# Mutational analysis of a nanobody designed against an RTX toxin-activating lysine-acyltransferase

The target was the RTX toxin-activating lysine-acyltransferase from Sphingomonadaceae.

Target sequence: MPALIHQQFYIFHDGDKPVGLALWAKCGAQAERKLEGGMIEPENRLTLEEWRSGDRLWLVDLIAPFANAENRHREVMIADLISGPLKGQAFSFHQTDPATGKRAVQQVGADAGDKLKAVIEKALADTAP

Starting nanobody, numbered sequentially along its chain: DVQLVESGGGLVQAGGSLGLSCAASGTIDIFNTMGWYRQAPGKQREMVATSSTFGIINYADSAKGRFTISRDNAKNTVYLQMNSLKPEDTAVYYCNYRPGFFPPGDDGYWGQGTQVTVSS

Predicted structure:
Amino acid sequence: MPALIHQQFYIFHDGDKPVGLALWAKCGAQAERKLEGGMIEPENRLTLEEWRSGDRLWLVDLIAPFANAENRHREVMIADLISGPLKGQAFSFHQTDPATGKRAVQQVGADAGDKLKAVIEKALADTAP
Amino acid sequence: DVQLVESGGGLVQAGGSLGLSCAASGTIDIFNTMGWYRQAPGKQREMVATSSTFGIINYADSAKGRFTISRDNAKNTVYLQMNSLKPEDTAVYYCNYRPGFFPPGDDGYWGQGTQVTVSS
Repeated sequence: MPALIHQQFYIFHDGDKPVGLALWAKCGAQAERKLEGGMIEPENRLTLEEWRSGDRLWLVDLIAPFANAENRHREVMIADLISGPLKGQAFSFHQTDPATGKRAVQQVGADAGDKLKAVIEKALADTAP
Repeated sequence: DVQLVESGGGLVQAGGSLGLSCAASGTIDIFNTMGWYRQAPGKQREMVATSSTFGIINYADSAKGRFTISRDNAKNTVYLQMNSLKPEDTAVYYCNYRPGFFPPGDDGYWGQGTQVTVSS
């Protein structure tokens, strides 16, 4: 895994148990064009060097085998990334729109961590004992 | 249950601007995605723009550079500013709310729609 070699990954734990894995790439223009195309074809997979070819950050994989509507693992994993290893950094990723079934590029701004912090602080204040 | 109240539609000349708003109420998840979809007569509903609680944003190619989505999380309200409107933008615009950023395959809650008409 090129992301492991470049240390561009984050492992999510529940206690001692690993429950998720995020992989990101730091892309130059050519790597970004491959990712914008969705990496569907084998020839559009990133090479080892392309994972660290520039400054354009892409969340390539978000692997959450135990995620469901009750535990919201994927949402929590994104929250952890923007508050920790990806704090202050804009990034992109692909997601299928559930209403249309079409893949689209999602954008996360560099201030997402600050916005999330404000939302959590308000929610905690509204539910404080 | 989530209820959506849309406003801001209407008739505008080509090149003009129009703002839409949608307020969500009821059982609102802290992590959610809201956005705007549109449907012209005889066409399938298409995504226009979506935004998560903390700014995971997506625009349709047809909207990029002309439309801006924004949110007021305190009011659970999403806004769509539409500039440089074209007759092709004529459609019913629907607000959508989904819990989470990665919904489990259903399309959540929909507003009743607001008509946007762009005359040449």

All structures and binding outcomes were predicted by computation, and none was measured experimentally.

## Round 1: Position 57

With the binder mutated from I to H at position 57, in CDR2, binding was expected to be stronger than the starting design's. Both residues formed a backbone-to-backbone hydrogen bond with target Q107, but histidine added another bond to that backbone and packed against the glutamine. These gains apparently outweighed a lost contact between binder N73 and target V119, and this variant became the working design.

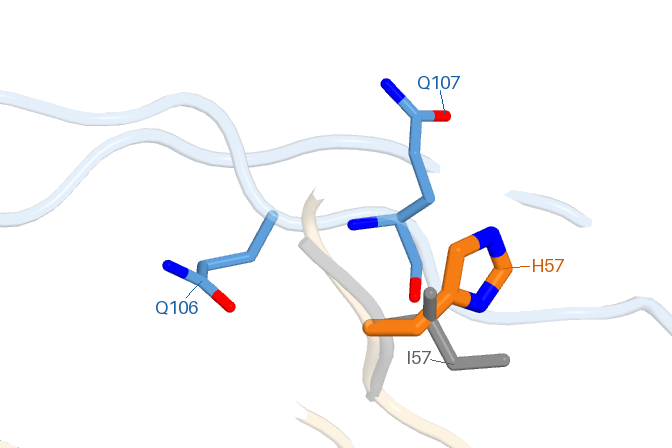
I to H at position 57 beside target Q106 and Q107, with the old side chain gray, the new one orange and target residues blue. Here and below, any dashes link polar atoms that lie close in one sampled model; the description keeps to bonds found in a majority of the models.

## Round 2: Position 102

Mutating F to I at position 102, in CDR3, looked like a large step backward in predicted binding. Phenylalanine had nestled among target L62, R74, E75, I78 and F93, its backbone hydrogen-bonded to E75. The variant could not be placed reliably on the target, suggesting that a smaller, branched side chain filled this largely hydrophobic pocket poorly.

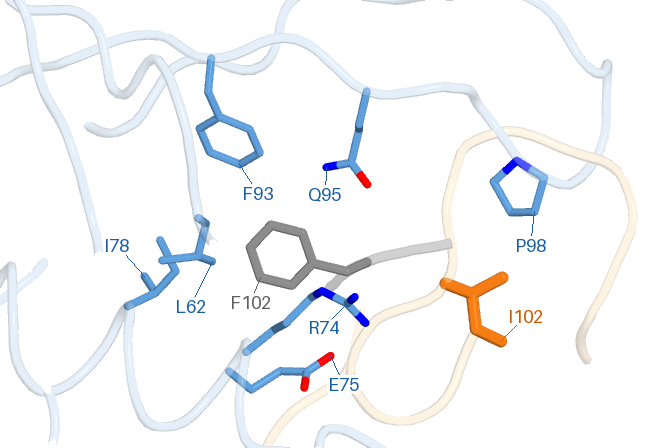
F to I at position 102, overlaid on the earlier pose, with target L62, R74, E75, I78 and F93.

## Round 3: Position 104

The change from P to L at position 104, in CDR3, was predicted to be beneficial. Proline had made no lasting contact, whereas leucine reached target loop residues N68 and A69, probably because it extends farther from the backbone. Binder D107 also met target P98, while binder I30 left target V119. The mutation was carried forward.

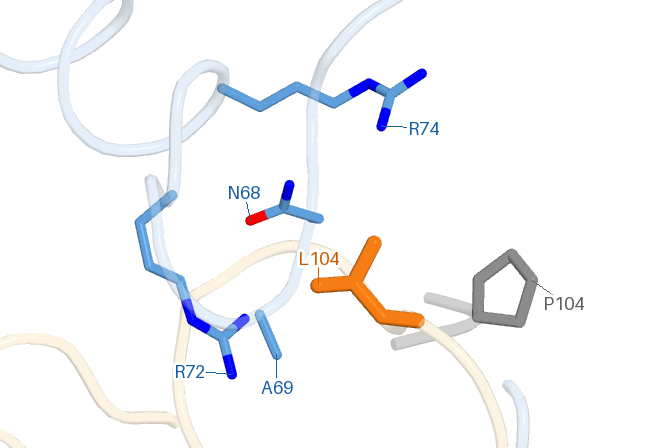
P to L at position 104, with target N68, A69, R72 and R74.

## Round 4: Position 58

When N was changed to D at position 58, in CDR2, computed binding went down. Asparagine had grazed target A104, V105 and Q106, and aspartate brushed only Q106. Binder P103 lost contact with target Q95, although binder I30 regained target V119. A negative charge may have been unwelcome here, and asparagine was retained.

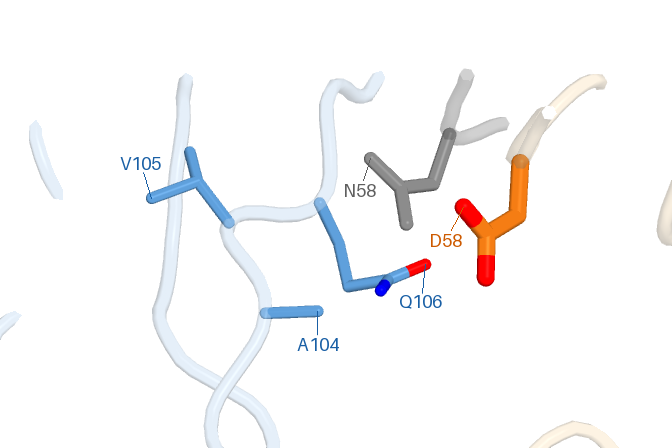
N to D at position 58, with target A104, V105 and Q106.

## Round 5: Positions 102 and 104

With F to P at position 102 and L to I at position 104 in place, the nanobody was predicted to bind far worse. No dependable complex emerged. Proline removed both the pocket-filling ring and a backbone hydrogen-bond donor, a plausible cause, but the effects of the two mutations could not be separated.

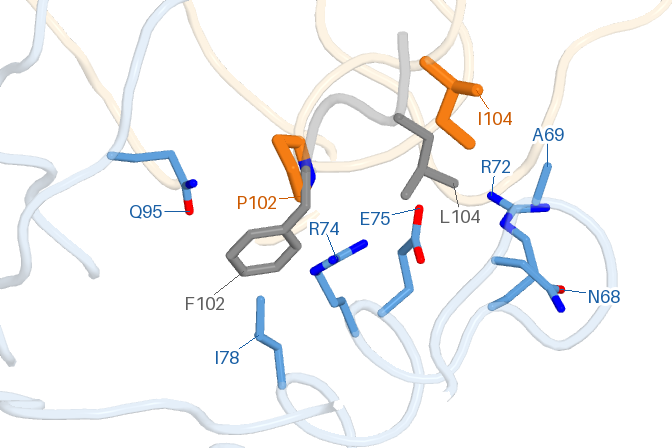
F to P at position 102 and L to I at position 104, with target N68, A69, R74, E75 and I78.

## Round 6: Positions 30 and 102

For I to T at position 30, in CDR1, combined with F to H at position 102, binding was expected to be far weaker than the working design's. Binder I30 had rested against target A123 and binder F102 in its pocket, but the variant's placement was uncertain. Both mutations made hydrophobic contact residues more polar, and either could have contributed.

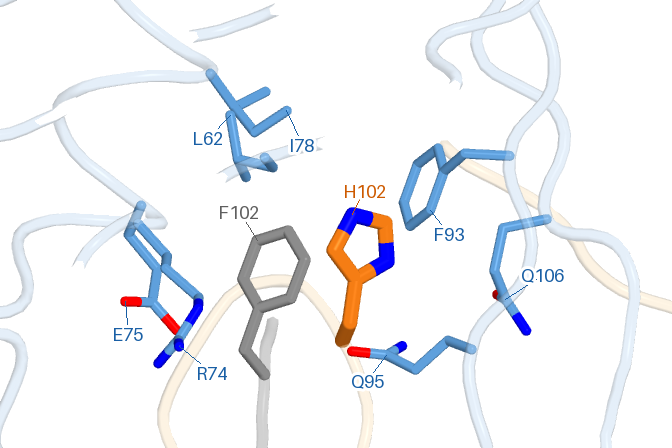
F to H at position 102, overlaid on the earlier pose, with target L62, R74, E75, I78 and F93.

## Round 7: Position 100

Mutating G to K at position 100, in CDR3, appeared a major setback in the predictions. Glycine had only skimmed target R72 and E75, and the lysine variant found no convincing binding arrangement. The loop may have needed glycine's small size or flexibility, or target R72 may have repelled the new charge.

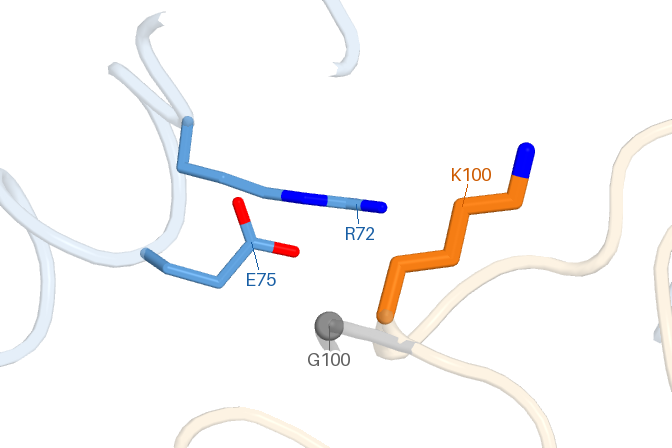
G to K at position 100, overlaid on the earlier pose, with target R72 and E75.

## Round 8: Position 101

The computed verdict on F to G at position 101, in CDR3, was strongly detrimental. Phenylalanine had lain against target E75, with backbone hydrogen bonds to target E75 and Q95. The variant gave no trustworthy complex although glycine could in principle form those bonds, suggesting that the side chain helped hold the loop in shape.

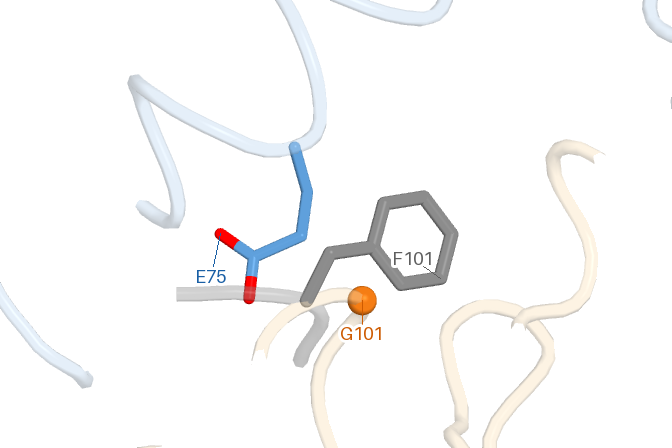
F to G at position 101, with target E75.

## Round 9: Position 103

When P was changed to A at position 103, in CDR3, predicted binding fell. Proline had packed against target Q95 and P98. Alanine kept the latter contact but exchanged the former for a backbone hydrogen bond, which apparently did not compensate for the ring's packing or rigidity. The working design kept proline.

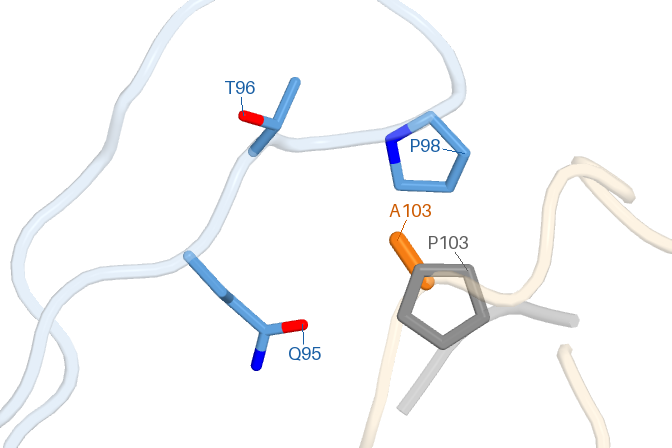
P to A at position 103, with target Q95, T96 and P98.

## Round 10: Positions 54 and 58

With F to V at position 54 and N to Q at position 58, both in CDR2, the nanobody was predicted to bind better. Valine preserved phenylalanine's hydrophobic contacts with target I82 and L116. Glutamine, one methylene longer than asparagine, turned a glancing contact with target Q106 into packing and a hydrogen bond.

Elsewhere, binder F101 gained target I78, while binder T53 and D107 lost target V119 and A99, respectively. Neither mutation could be credited alone, and both entered the working design.

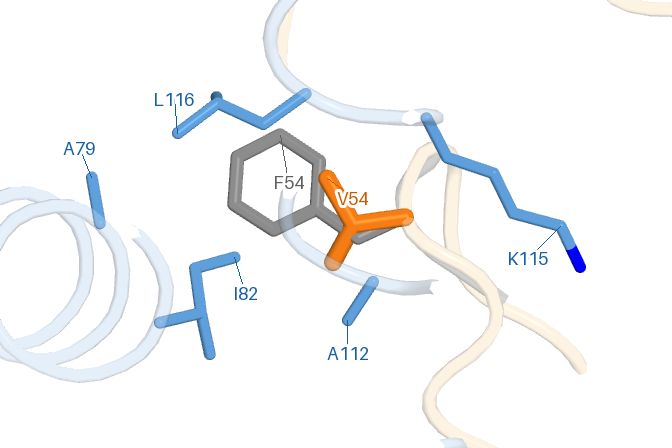
F to V at position 54, with target A79, I82, A112, K115 and L116.

## Round 11: Positions 99 and 101

For P to D at position 99 with F to N at position 101, both in CDR3, binding was expected to be weaker than the working design's. Aspartate lost proline's faint contact with target R72. Asparagine added a hydrogen bond to target E75 but gave up target I78 and Q95.

Binder F31, P103 and L104 also lost packing, which gains elsewhere, including a salt bridge from binder D29 to target R72, seemingly failed to offset. Neither mutation was kept.

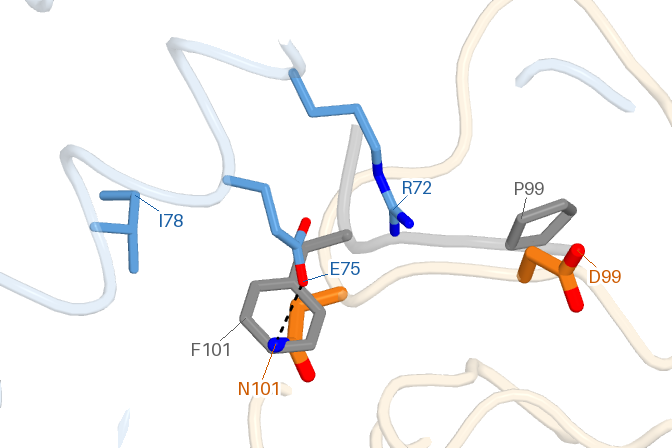
P to D at position 99 and F to N at position 101, with target R72, E75 and I78.

## Round 12: Position 101

Mutating F to V at position 101 looked like a large step backward in modelled binding. Valine held on to target E75 but lost the packing against target I78 and the backbone bond to target Q95. Binder P103 also parted from Q95, and binder L104 from target N68 and A69, suggesting that the short, branched residue disturbed the wider loop.

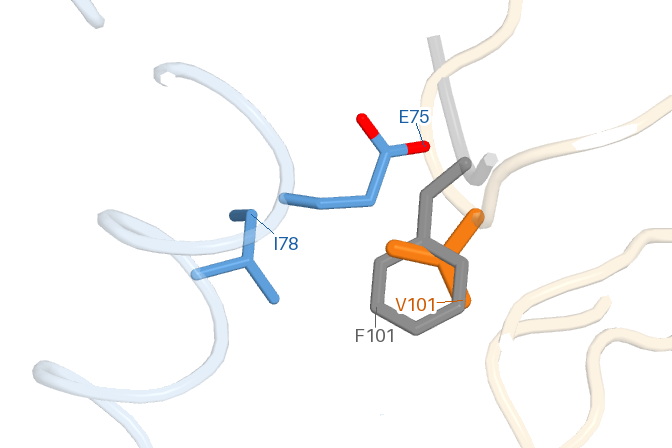
F to V at position 101, with target E75 and I78.

## Round 13: Position 107

The change from D to P at position 107, in CDR3, was predicted to be inconsequential. Neither residue engaged the target consistently, which probably explained the tolerance. The working design kept aspartate.

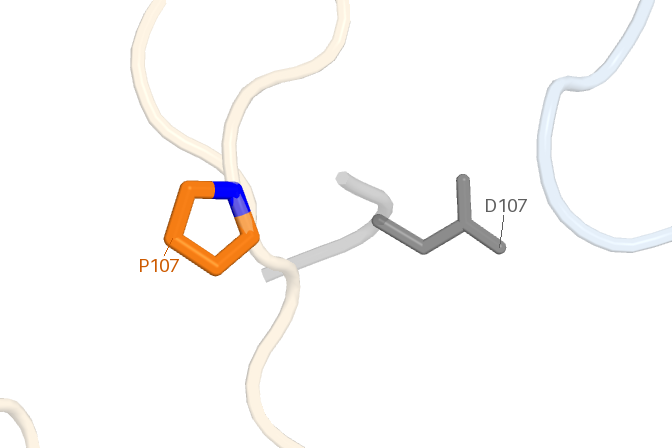
D to P at position 107, with the old binder overlaid on the new pose and no target residue near enough to draw.

## Round 14: Position 58

When Q was changed to R at position 58, computed binding went down. Arginine formed a salt bridge with target D97 and still lay against target Q106, but glutamine's hydrogen bond to Q106 disappeared, as did the extra bond from binder H57 to target Q107. Bonding along this strand seemed more valuable than the charge pair, and glutamine stayed.

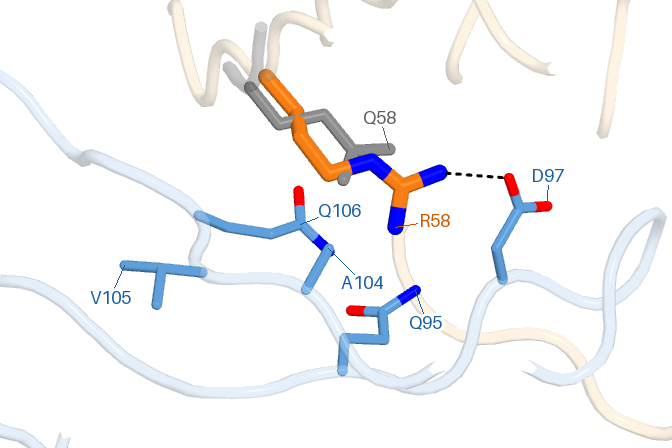
Q to R at position 58, with target Q95, D97 and Q106.

## Round 15: Position 102

With F to W at position 102 in place, the nanobody was predicted to bind about as well as before. Tryptophan still packed against target L62, R74 and F93, though no longer E75 or I78, and its backbone bonded to target R72 as well as E75. The pocket apparently accepted another large aromatic residue, but the mutation was not adopted.

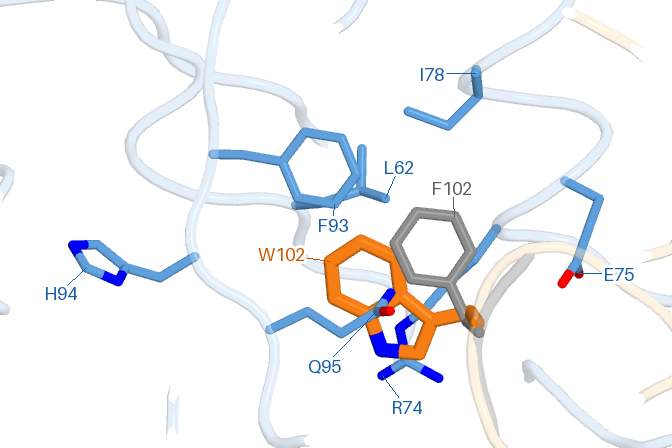
F to W at position 102, with target L62, R74, E75, I78 and F93.

## Round 16: Position 99

For P to D at position 99 alone, binding was expected to be on par with the working design's. Both residues merely brushed target R72, and new contacts from binder I30 and Q58 to target V119 and D97 brought no evident benefit. Proline was retained, and the result pointed to position 101 as the likelier source of the decline in round 11.

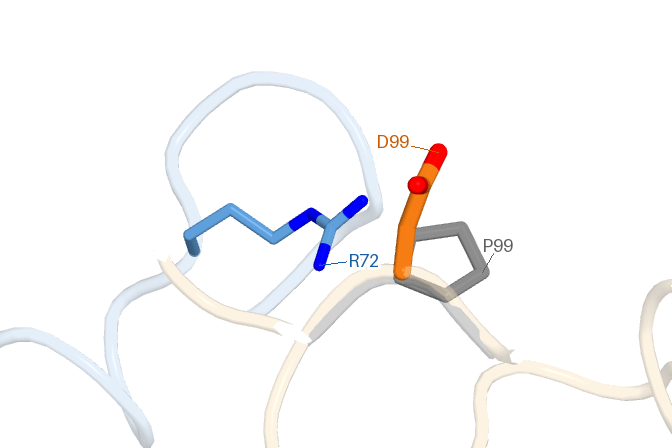
P to D at position 99, with target R72.

## Round 17: Position 56

Mutating I to G at position 56, in CDR2, appeared a setback for predicted binding. Isoleucine had sat against target F93 and V108, whereas glycine only grazed target Q106, Q107 and V108, and binder Q58 lost its bond to Q106. Added packing on target V119 apparently could not replace the missing hydrophobic side chain, and the mutation was discarded.

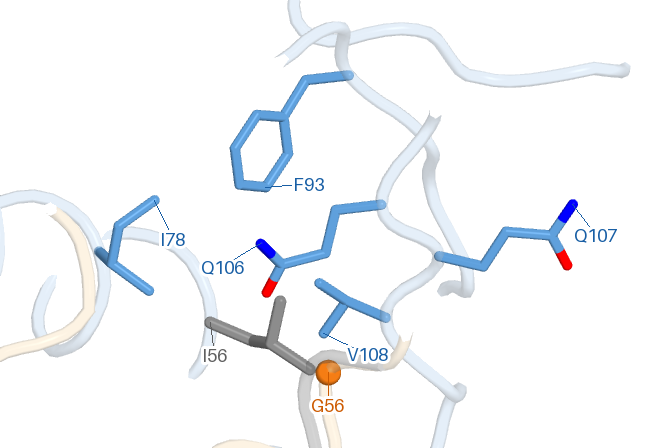
I to G at position 56, with target F93, Q106, Q107 and V108.

## The final design and the target's preferences

The best design combined I to H at position 57, P to L at position 104, F to V at position 54 and N to Q at position 58. It was predicted to bind far better than the starting nanobody, with a confidently modelled interface.

Final sequence: DVQLVESGGGLVQAGGSLGLSCAASGTIDIFNTMGWYRQAPGKQREMVATSSTVGIHQYADSAKGRFTISRDNAKNTVYLQMNSLKPEDTAVYYCNYRPGFFPLGDDGYWGQGTQVTVSS

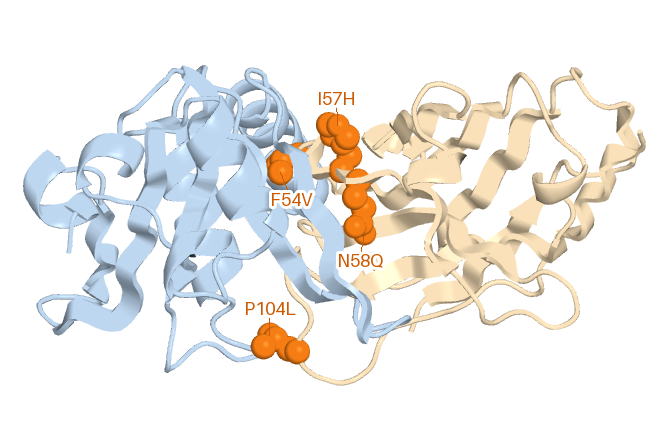
The final complex, with the target pale blue, the binder pale orange and the mutated side chains as orange spheres.

In the binder's CDR3, the predictions favored a large aromatic residue, F or W, at position 102 for the pocket around target L62, R74 and F93. Around it they preferred glycine at 100, phenylalanine at 101 against target E75 and I78, proline at 103 against target Q95 and P98, and leucine at 104 against target N68 and A69.

In CDR2, they favored hydrophobic side chains at 54, facing target I82 and L116, and at 56, facing target F93 and V108. Histidine at 57 and glutamine at 58 supplied hydrogen bonds to target Q107 and Q106, although the mutations at 54 and 58 were supported only as a pair. Binder Y37 also bonded to target D97 but was never varied.

The predictions argued against smaller residues at binder positions 56 and 101 to 103, lysine at 100, and either charge at 58, even where a salt bridge formed. Peripheral positions 99 and 107 tolerated the mutations tried but offered no predicted gain.